Side-chain substitutions in a minibinder against a bacterial HEPN domain protein

The target was a bacterial HEPN domain-containing protein, possibly a single domain of it. Its binding site combined a helical surface, where charged and hydrophobic side chains mingled, with a neighbouring loop.

Target sequence: MELLSMKKEHLEWIKIAEKDLLTAKTMIEIDTPPLEIICYHCEQAAEKYLKAYLIFNGEPIAKTHDLVFLNKKCIERDKDFEKITKECIRLTNYGVNIRYPNFMDIIREDAEIALRDVKKIIDLINKKI

Starting minibinder, 63 residues: MLSRRQQRGELLRYMHRLFDANDAAGLYEAYEEFERRFPDVLAPFQREFERMFAALRRAAERR

Structure prediction before any mutation:
């Protein structure tokens, strides 16, 4: 019976998201941190947390990596998610959209902001699930 | 002297600071600067900039 609970399925997404977050937090502390990879994992953690929220609320999982789209679905259920719109806009491109070799100027400040952005997203979602 | 890639990064970070401050006029001026200076790489950022302006417009309309 509990295996059919939508609440249990969302916990599997959160478990994976926490590995992404741990990776980002650990890597920023090493010498010459891989800043692009840190930002990528921040985006991945946010994506999985947003999907977990939607699953928790009985929504079908959208097959997208677009954080702004996912957050719009969250806003439709709870206007409080408007508070993380800016963070979603800033993070969403780290996942897939920027592949130009001349374009990837990611500095330590960007990774530190990405970690703060994803923390804000996760904190909001943890209050709602 | 900063490379063009570094100059783009600085302008993008500035645009995000203007966005965080809800400075729509400043953001539009920065967008015009980006379009003028970096037209060859504008397309991959166009959706992001449109989303910034839409978010500021929506916030202003709710007031």
């Amino acid at each position: 019976m509990e295996l059919l609970s939508m609440k249990k399925e969302h916990l599997e997404w959160i478990k994976i998201a926490e590995k992404d977050l741990l990776t980002a937090k650990t890597m920023i502390e090493i010498d010459t941190p891989p800043l692009e990879i840190i930002c990528y994992h921040c985006e991945q953690a946010a994506e999985k947390y947003l999907k977990a929220y939607l699953i928790f609320n009985g929504e079908p999982i959208a097959k997208t990596h677009d954080l702004v789209f996912l957050n719009k679905k969250c806003i439709e259920r709870d206007k409080d998610f408007e508070k993380i719109t800016k963070e979603c806009i800033r993070l969403t491109n780290y996942g897939v959209n920027i592949r130009y070799p001349n374009f990837m100027d990611i500095i330590r400040e960007d990774a530190e902001i990405a970690l703060r952005d994803v923390k804000k997203i996760i904190d909001l979602i943890n209050k709602k699930i | 002297m900063l490379s063009r890639r570094q100059q783009r990064g600085e302008l993008l970070r500035y645009m995000h600071r203007l966005f965080d401050a809800n400075d729509a006029a400043g953001l539009y001026e920065a967008y015009e600067e980006f379009e003028r200076r970096f037209p060859d790489v504008l397309a991959p950022f166009q959706r992001e900039f449109e989303r910034m302006f839409a978010a500021l417009r929506r916030a202003a309309e709710r007031r």

At the start, binder helix 1 ran from the target loop at N102 to I107 across to target K86 and R90. Binder helix 3 reached target F103, N93, I89, V68, D66 and E82. All structures and outcomes here were computed, and none was measured. Each design was made from, and compared with, the best one so far, called the parent.

The first design combined R8I, P44Y and R51Y, and the model suggested that it enhanced recognition of the target. In helix 1, I8 gave up the arginine's hydrogen bond to the target N102 backbone but packed against M104 as well as F103. In helix 3, Y44 reached target Y100 and F103, where proline had made no lasting contact. Y51 traded a salt bridge to target D66 for a hydrogen bond and still covered V68 and I89. Better hydrophobic coverage plausibly helped, though no single substitution could take the credit. All three were carried forward.

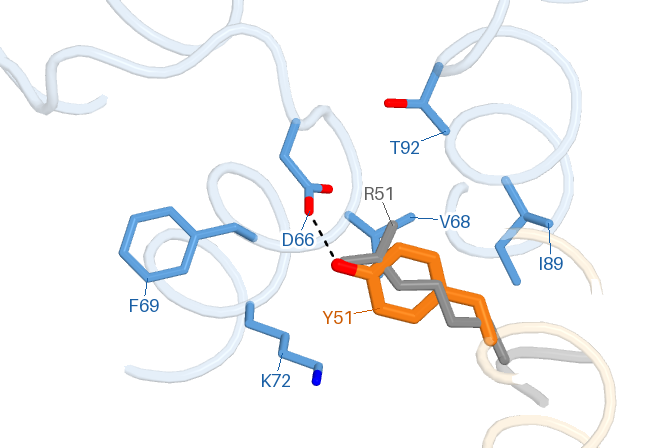
Binder R51Y near target D66, V68 and I89, with the old side chain gray, the new one orange and target residues blue. Here and below, any dashes link polar atoms that lie close in one sampled model; the text counts only contacts that most of the models share.

With R5H, R13K and E48R, predicted binding deteriorated sharply relative to the parent. In helix 1, H5 kept the hydrogen bond to the target N102 backbone but lost those to M104 and D105. K13 retained only a salt bridge to target D110, whereas arginine had also engaged D105 and I107. R48, in helix 3, still bonded to target N93. A looser hold on the loop was the likely problem, and the parent stayed.

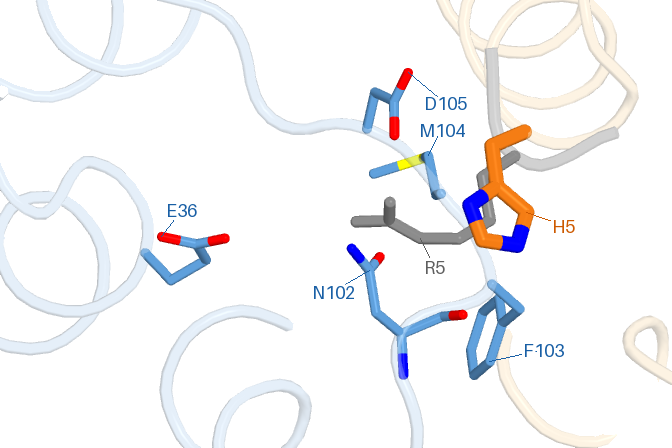
Binder R5H beside target N102, F103, M104 and D105.

For R5Y with M52I, the computed consequence for complex formation was a loss. Y5 lay along target N102 to D105 but lacked the hydrogen bonds that the arginine side chain had donated to their backbone. I52, in helix 3, sat against target I89, which methionine had only grazed. The added packing apparently could not replace those polar contacts, and neither substitution was kept.

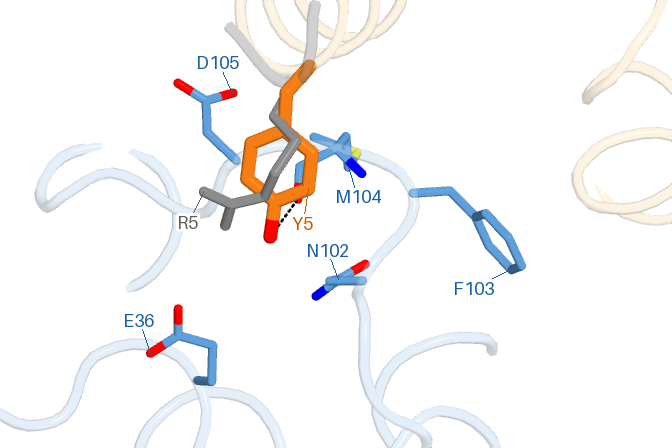
Binder R5Y with target E36 and N102 to D105.

The model suggested that R13D with R58M greatly hindered recognition. It could not place this binder reliably, so only the parent's contacts offered clues. There, R13 paired with target D105 and D110, and R58 in helix 3 paired with target E82, despite the like charge of target K79 nearby. Aspartate would put a negative charge among carboxylates, and methionine could not form a salt bridge. The design was dropped.

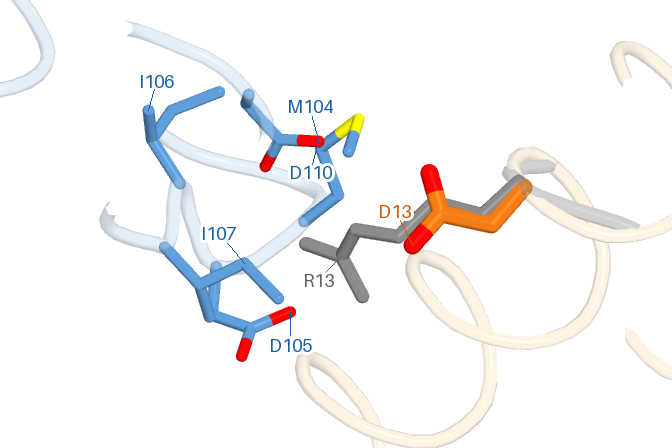
Binder R13D laid onto the parent's pose, near target D105, I107 and D110.

After F45M, E48R and Y51F, all in helix 3, modelled binding fell far below that of the parent, which was retained. M45 left target F103 and merely brushed N93. R48 rested against N93 without the glutamate's hydrogen bond. F51 still covered target V68 and I89 but, lacking a hydroxyl, no longer bonded to D66. Each position gave something up, so the blame could not be divided.

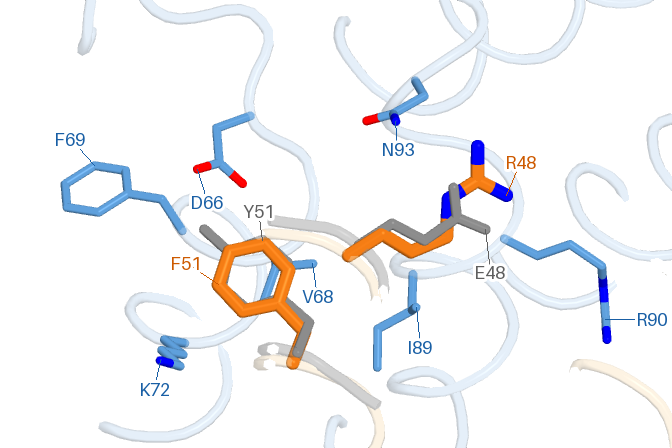
Binder Y51F and E48R with target D66, V68, I89 and N93.

Pairing R5L with R13K brought a large predicted loss in complex formation, and no dependable bound structure emerged. Leucine had no side-chain donor for the target N102 and M104 backbone. Lysine preserved the charge at position 13 but not arginine's flat guanidinium group, which can bridge several acceptors. Both changes probably weakened the hold on the loop, and both were discarded.

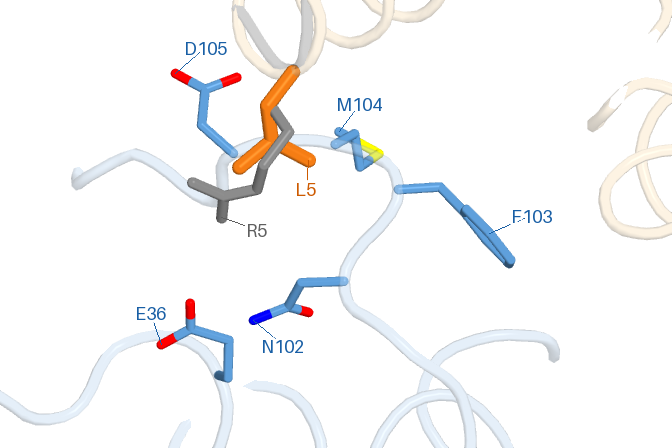
Binder R5L overlaid on the parent's pose, beside target N102 to D105.

According to the model, R13N with R47H severely hindered recognition, leaving the binder's placement uncertain. In the parent, R13 had formed salt bridges with target D105 and D110, and R47 in helix 3 with target D66. Asparagine and a mostly neutral histidine were shorter and presumably poorer partners for these acidic patches. The parent stood.

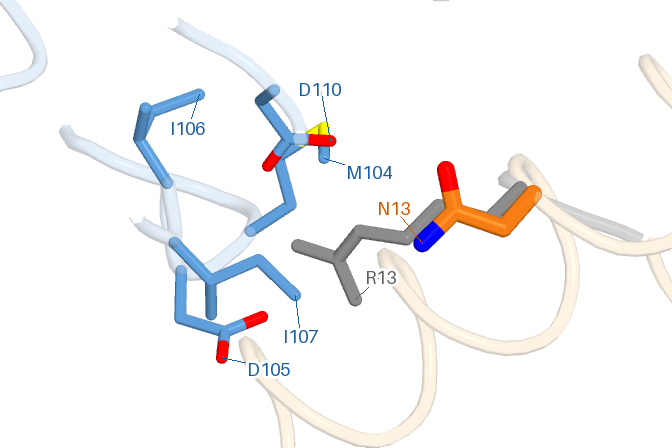
Binder R13N set onto the parent's pose, with target D105, I107 and D110.

Next came R5L, Y44F and Y51I, and expected binding deteriorated greatly against the parent. The modelled complex was too uncertain to read new contacts from. On chemistry alone, L5 could not reproduce the arginine's hydrogen bonds to the target loop, I51 lacked the hydroxyl that had met target D66, and F44 at least kept a ring for target F103. None was carried forward.

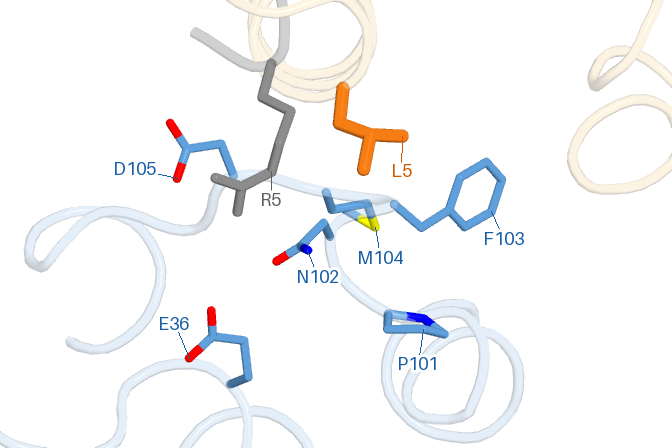
Binder R5L with target E36 and P101 to D105.

The predicted effect of H16Q, V41T and R47N on complex formation was a large loss. Q16 in helix 1 still leaned on target R90, and T41, in a binder loop, still touched target F103. N47, however, lost the salt bridge to target D66 and found no stable replacement, while binder R5 lost its bond to the target N102 backbone. The missing charge pair was a reasonable suspect, though it was not tested alone. The parent was kept.

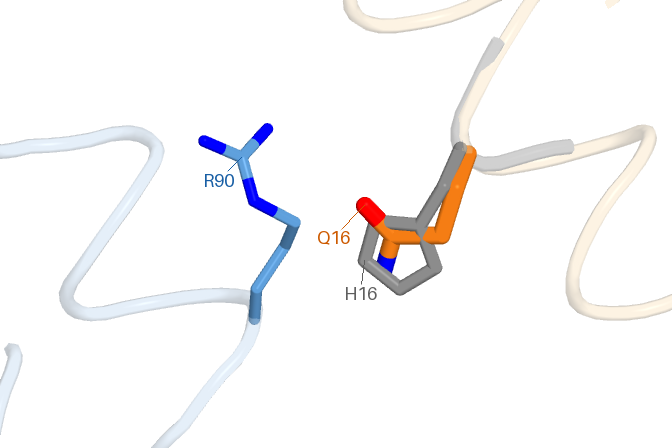
Binder H16Q next to target R90.

The model suggested that D20W, Y44L and E48R together had little effect on recognition. W20, in helix 1, exchanged a salt bridge with target R90 and a backbone hydrogen bond to K86 for packing against K86, E87 and R90. L44 lost target Y100, kept F103 and bonded to N93 through its own backbone. R48 lost the hydrogen bond to N93 but lay against it and I89, and bonded to the R90 backbone. Gains and losses may have cancelled, and the parent remained.

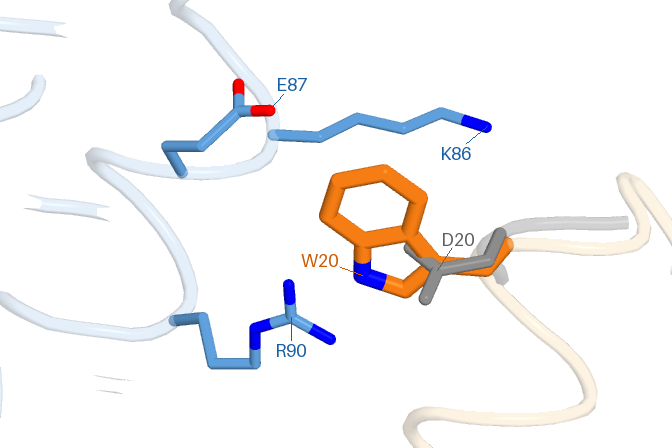
Binder D20W with target K86, E87 and R90.

With R13T, E48R and A55V, computed binding was far poorer than the parent's, and the binder had no trustworthy placement. Threonine was short and uncharged, so it was unlikely to replace the arginine at target D105 and D110. Valine added bulk in helix 3, where alanine had just skimmed target T85 and I89. E48R had been tolerated in the preceding design, which pointed tentatively to the other substitutions. All were set aside.

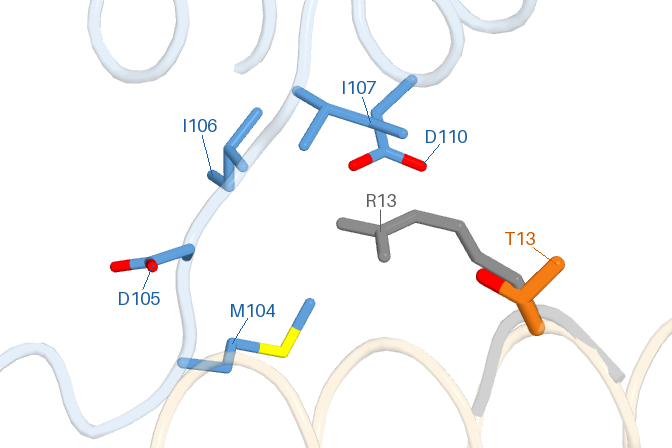
Binder R13T near target M104 to I107 and D110.

For E48A with A55I, the modelled result was a loss in complex formation. A48 could not hydrogen bond to target N93, while the larger I55 pressed against T85. Binder H16 and M52 gained contact with target I89, but binder N22 lost its hydrogen bond to target K86, and binder R62 its salt bridge to target E82. The extra bulk may have shifted how the helices sat. The parent was unchanged.

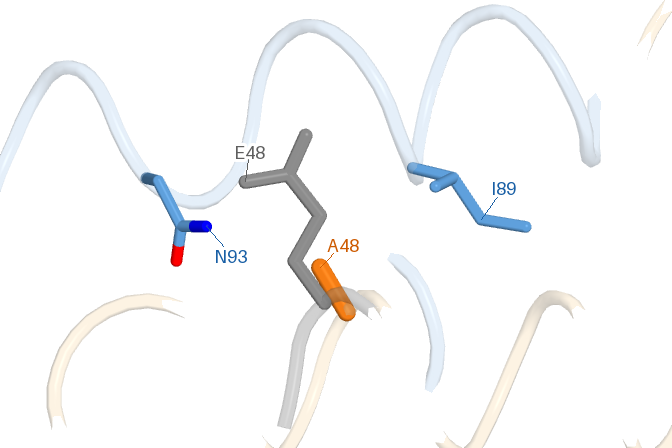
Binder E48A with target I89 and N93.

The model indicated that G9K with Y44F strongly hindered recognition. In helix 1, glycine had scarcely met target M104 and D105, whereas K9 packed against both and paired with D110. F44 touched target N97 instead of Y100 and kept F103. Binder R13 gained a salt bridge to target E109, but binder R5, Q6 and I8 each lost a contact with D105 or M104. The lysine perhaps crowded the loop despite its favorable charge, and the design was not kept.

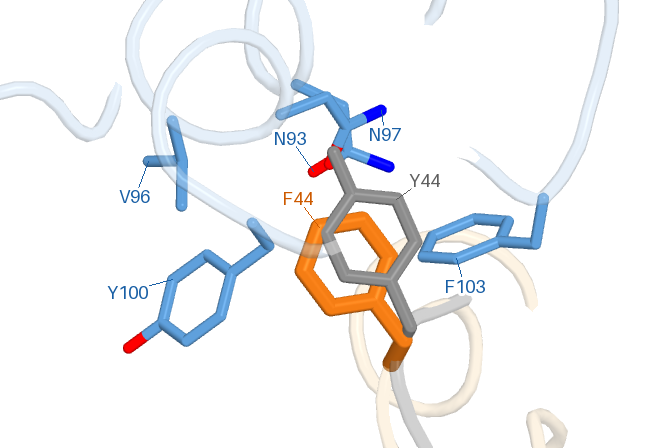
Binder Y44F among target N97, Y100 and F103.

When I8V accompanied Y44F, predicted binding stayed about level with the parent, which remained in place. V8 reached target F103 and M104 as isoleucine had, and F44 kept F103 while losing Y100. Binder R5 moved a hydrogen bond from the target N102 backbone to that of P101, and binder F45 slipped off F103. The tolerance of Y44F here made G9K the likelier cause of the previous result.

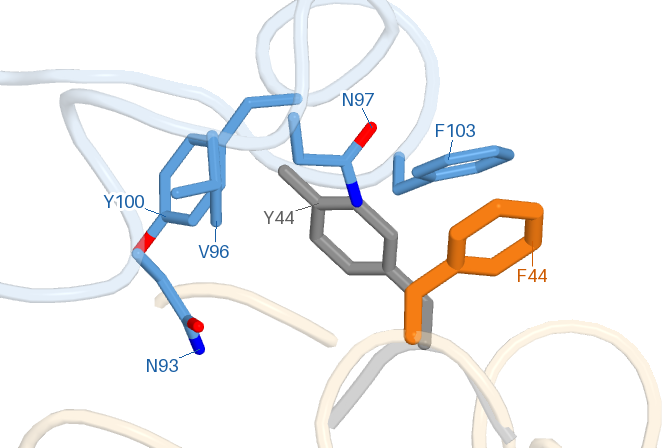
Binder Y44F with target N93, V96, N97, Y100 and F103.

For F45L with E48Q, the computed consequence for complex formation was a gain. L45 maintained the packing against target F103. Q48 kept the hydrogen bond to target N93, packed against it, and added a bond to the I89 backbone. An amide can donate to a backbone carbonyl where a carboxylate cannot, which may have contributed, although the substitutions were not separated. Binder R5 gained packing with target N102, while its backbone bond to target D105 and the contact of binder Q6 there disappeared. This design became the parent.

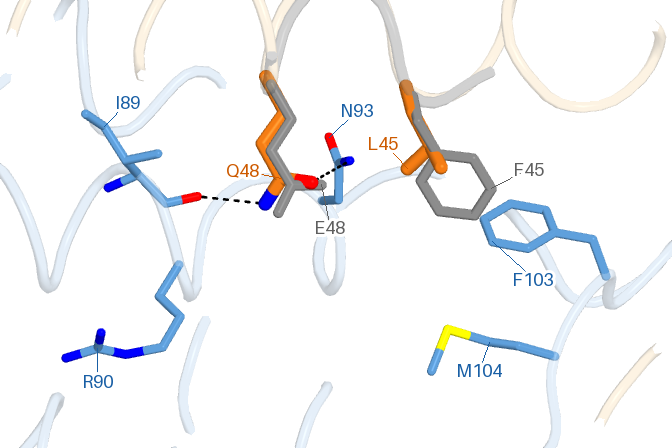
Binder E48Q and F45L with target I89, N93 and F103.

The model suggested that F19L, Q48A and R58K left recognition essentially unaffected. L19, in helix 1, preserved the phenylalanine's contacts with target K86 and I89, and K58 kept the salt bridge to target E82. A48 lost the glutamine's hydrogen bonds, and binder Y44 came off target F103. The contacts did not explain why this cost so little, which cautioned against treating Q48 as essential. These substitutions were not adopted.

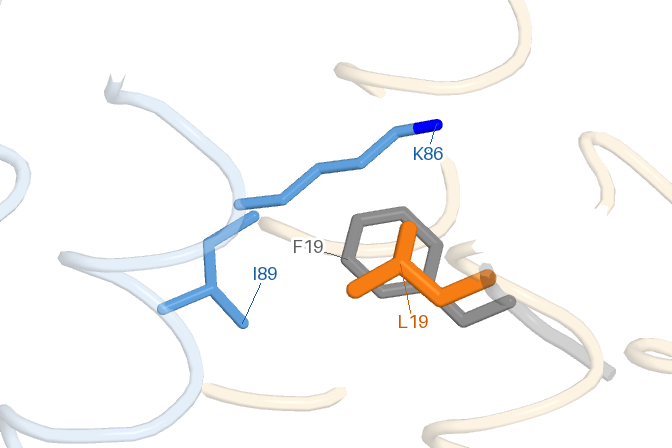
Binder F19L beside target K86 and I89.

The best design overall carried R8I, P44Y, F45L, E48Q and R51Y. It was predicted to bind better than the start, with a confidently modelled interface.

Final sequence: MLSRRQQIGELLRYMHRLFDANDAAGLYEAYEEFERRFPDVLAYLQRQFEYMFAALRRAAERR

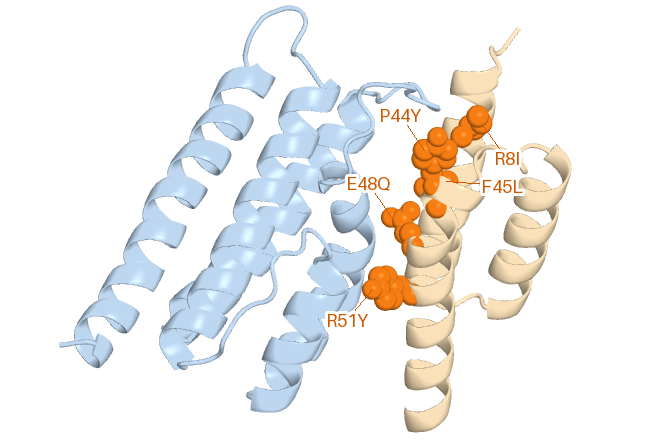
The whole final complex, with the target pale blue, the binder pale orange and side chains that differ from the start as orange spheres.

Taken together, the predictions favored arginine at binder positions 5 and 13, where it could bond to the backbone of the target loop and pair with D105 or D110. Every design that replaced either fared worse, even with lysine at 13, although other substitutions always came along. They also favored binder R47 and Y51 at target D66, with the tyrosine ring covering V68 and I89. Around target F103 and M104, they favored hydrophobic side chains at binder positions 8, 44 and 45, with some freedom in shape.

Glutamine suited binder position 48 without appearing indispensable. In the combinations tried, position 19 accepted leucine, 20 accepted tryptophan, and 58 accepted lysine opposite target E82. The predictions argued against removing the arginines at 5, 13 or 47, dropping the hydroxyl at 51, or enlarging the small residues at 9 and 55, even when the larger side chain made new contacts.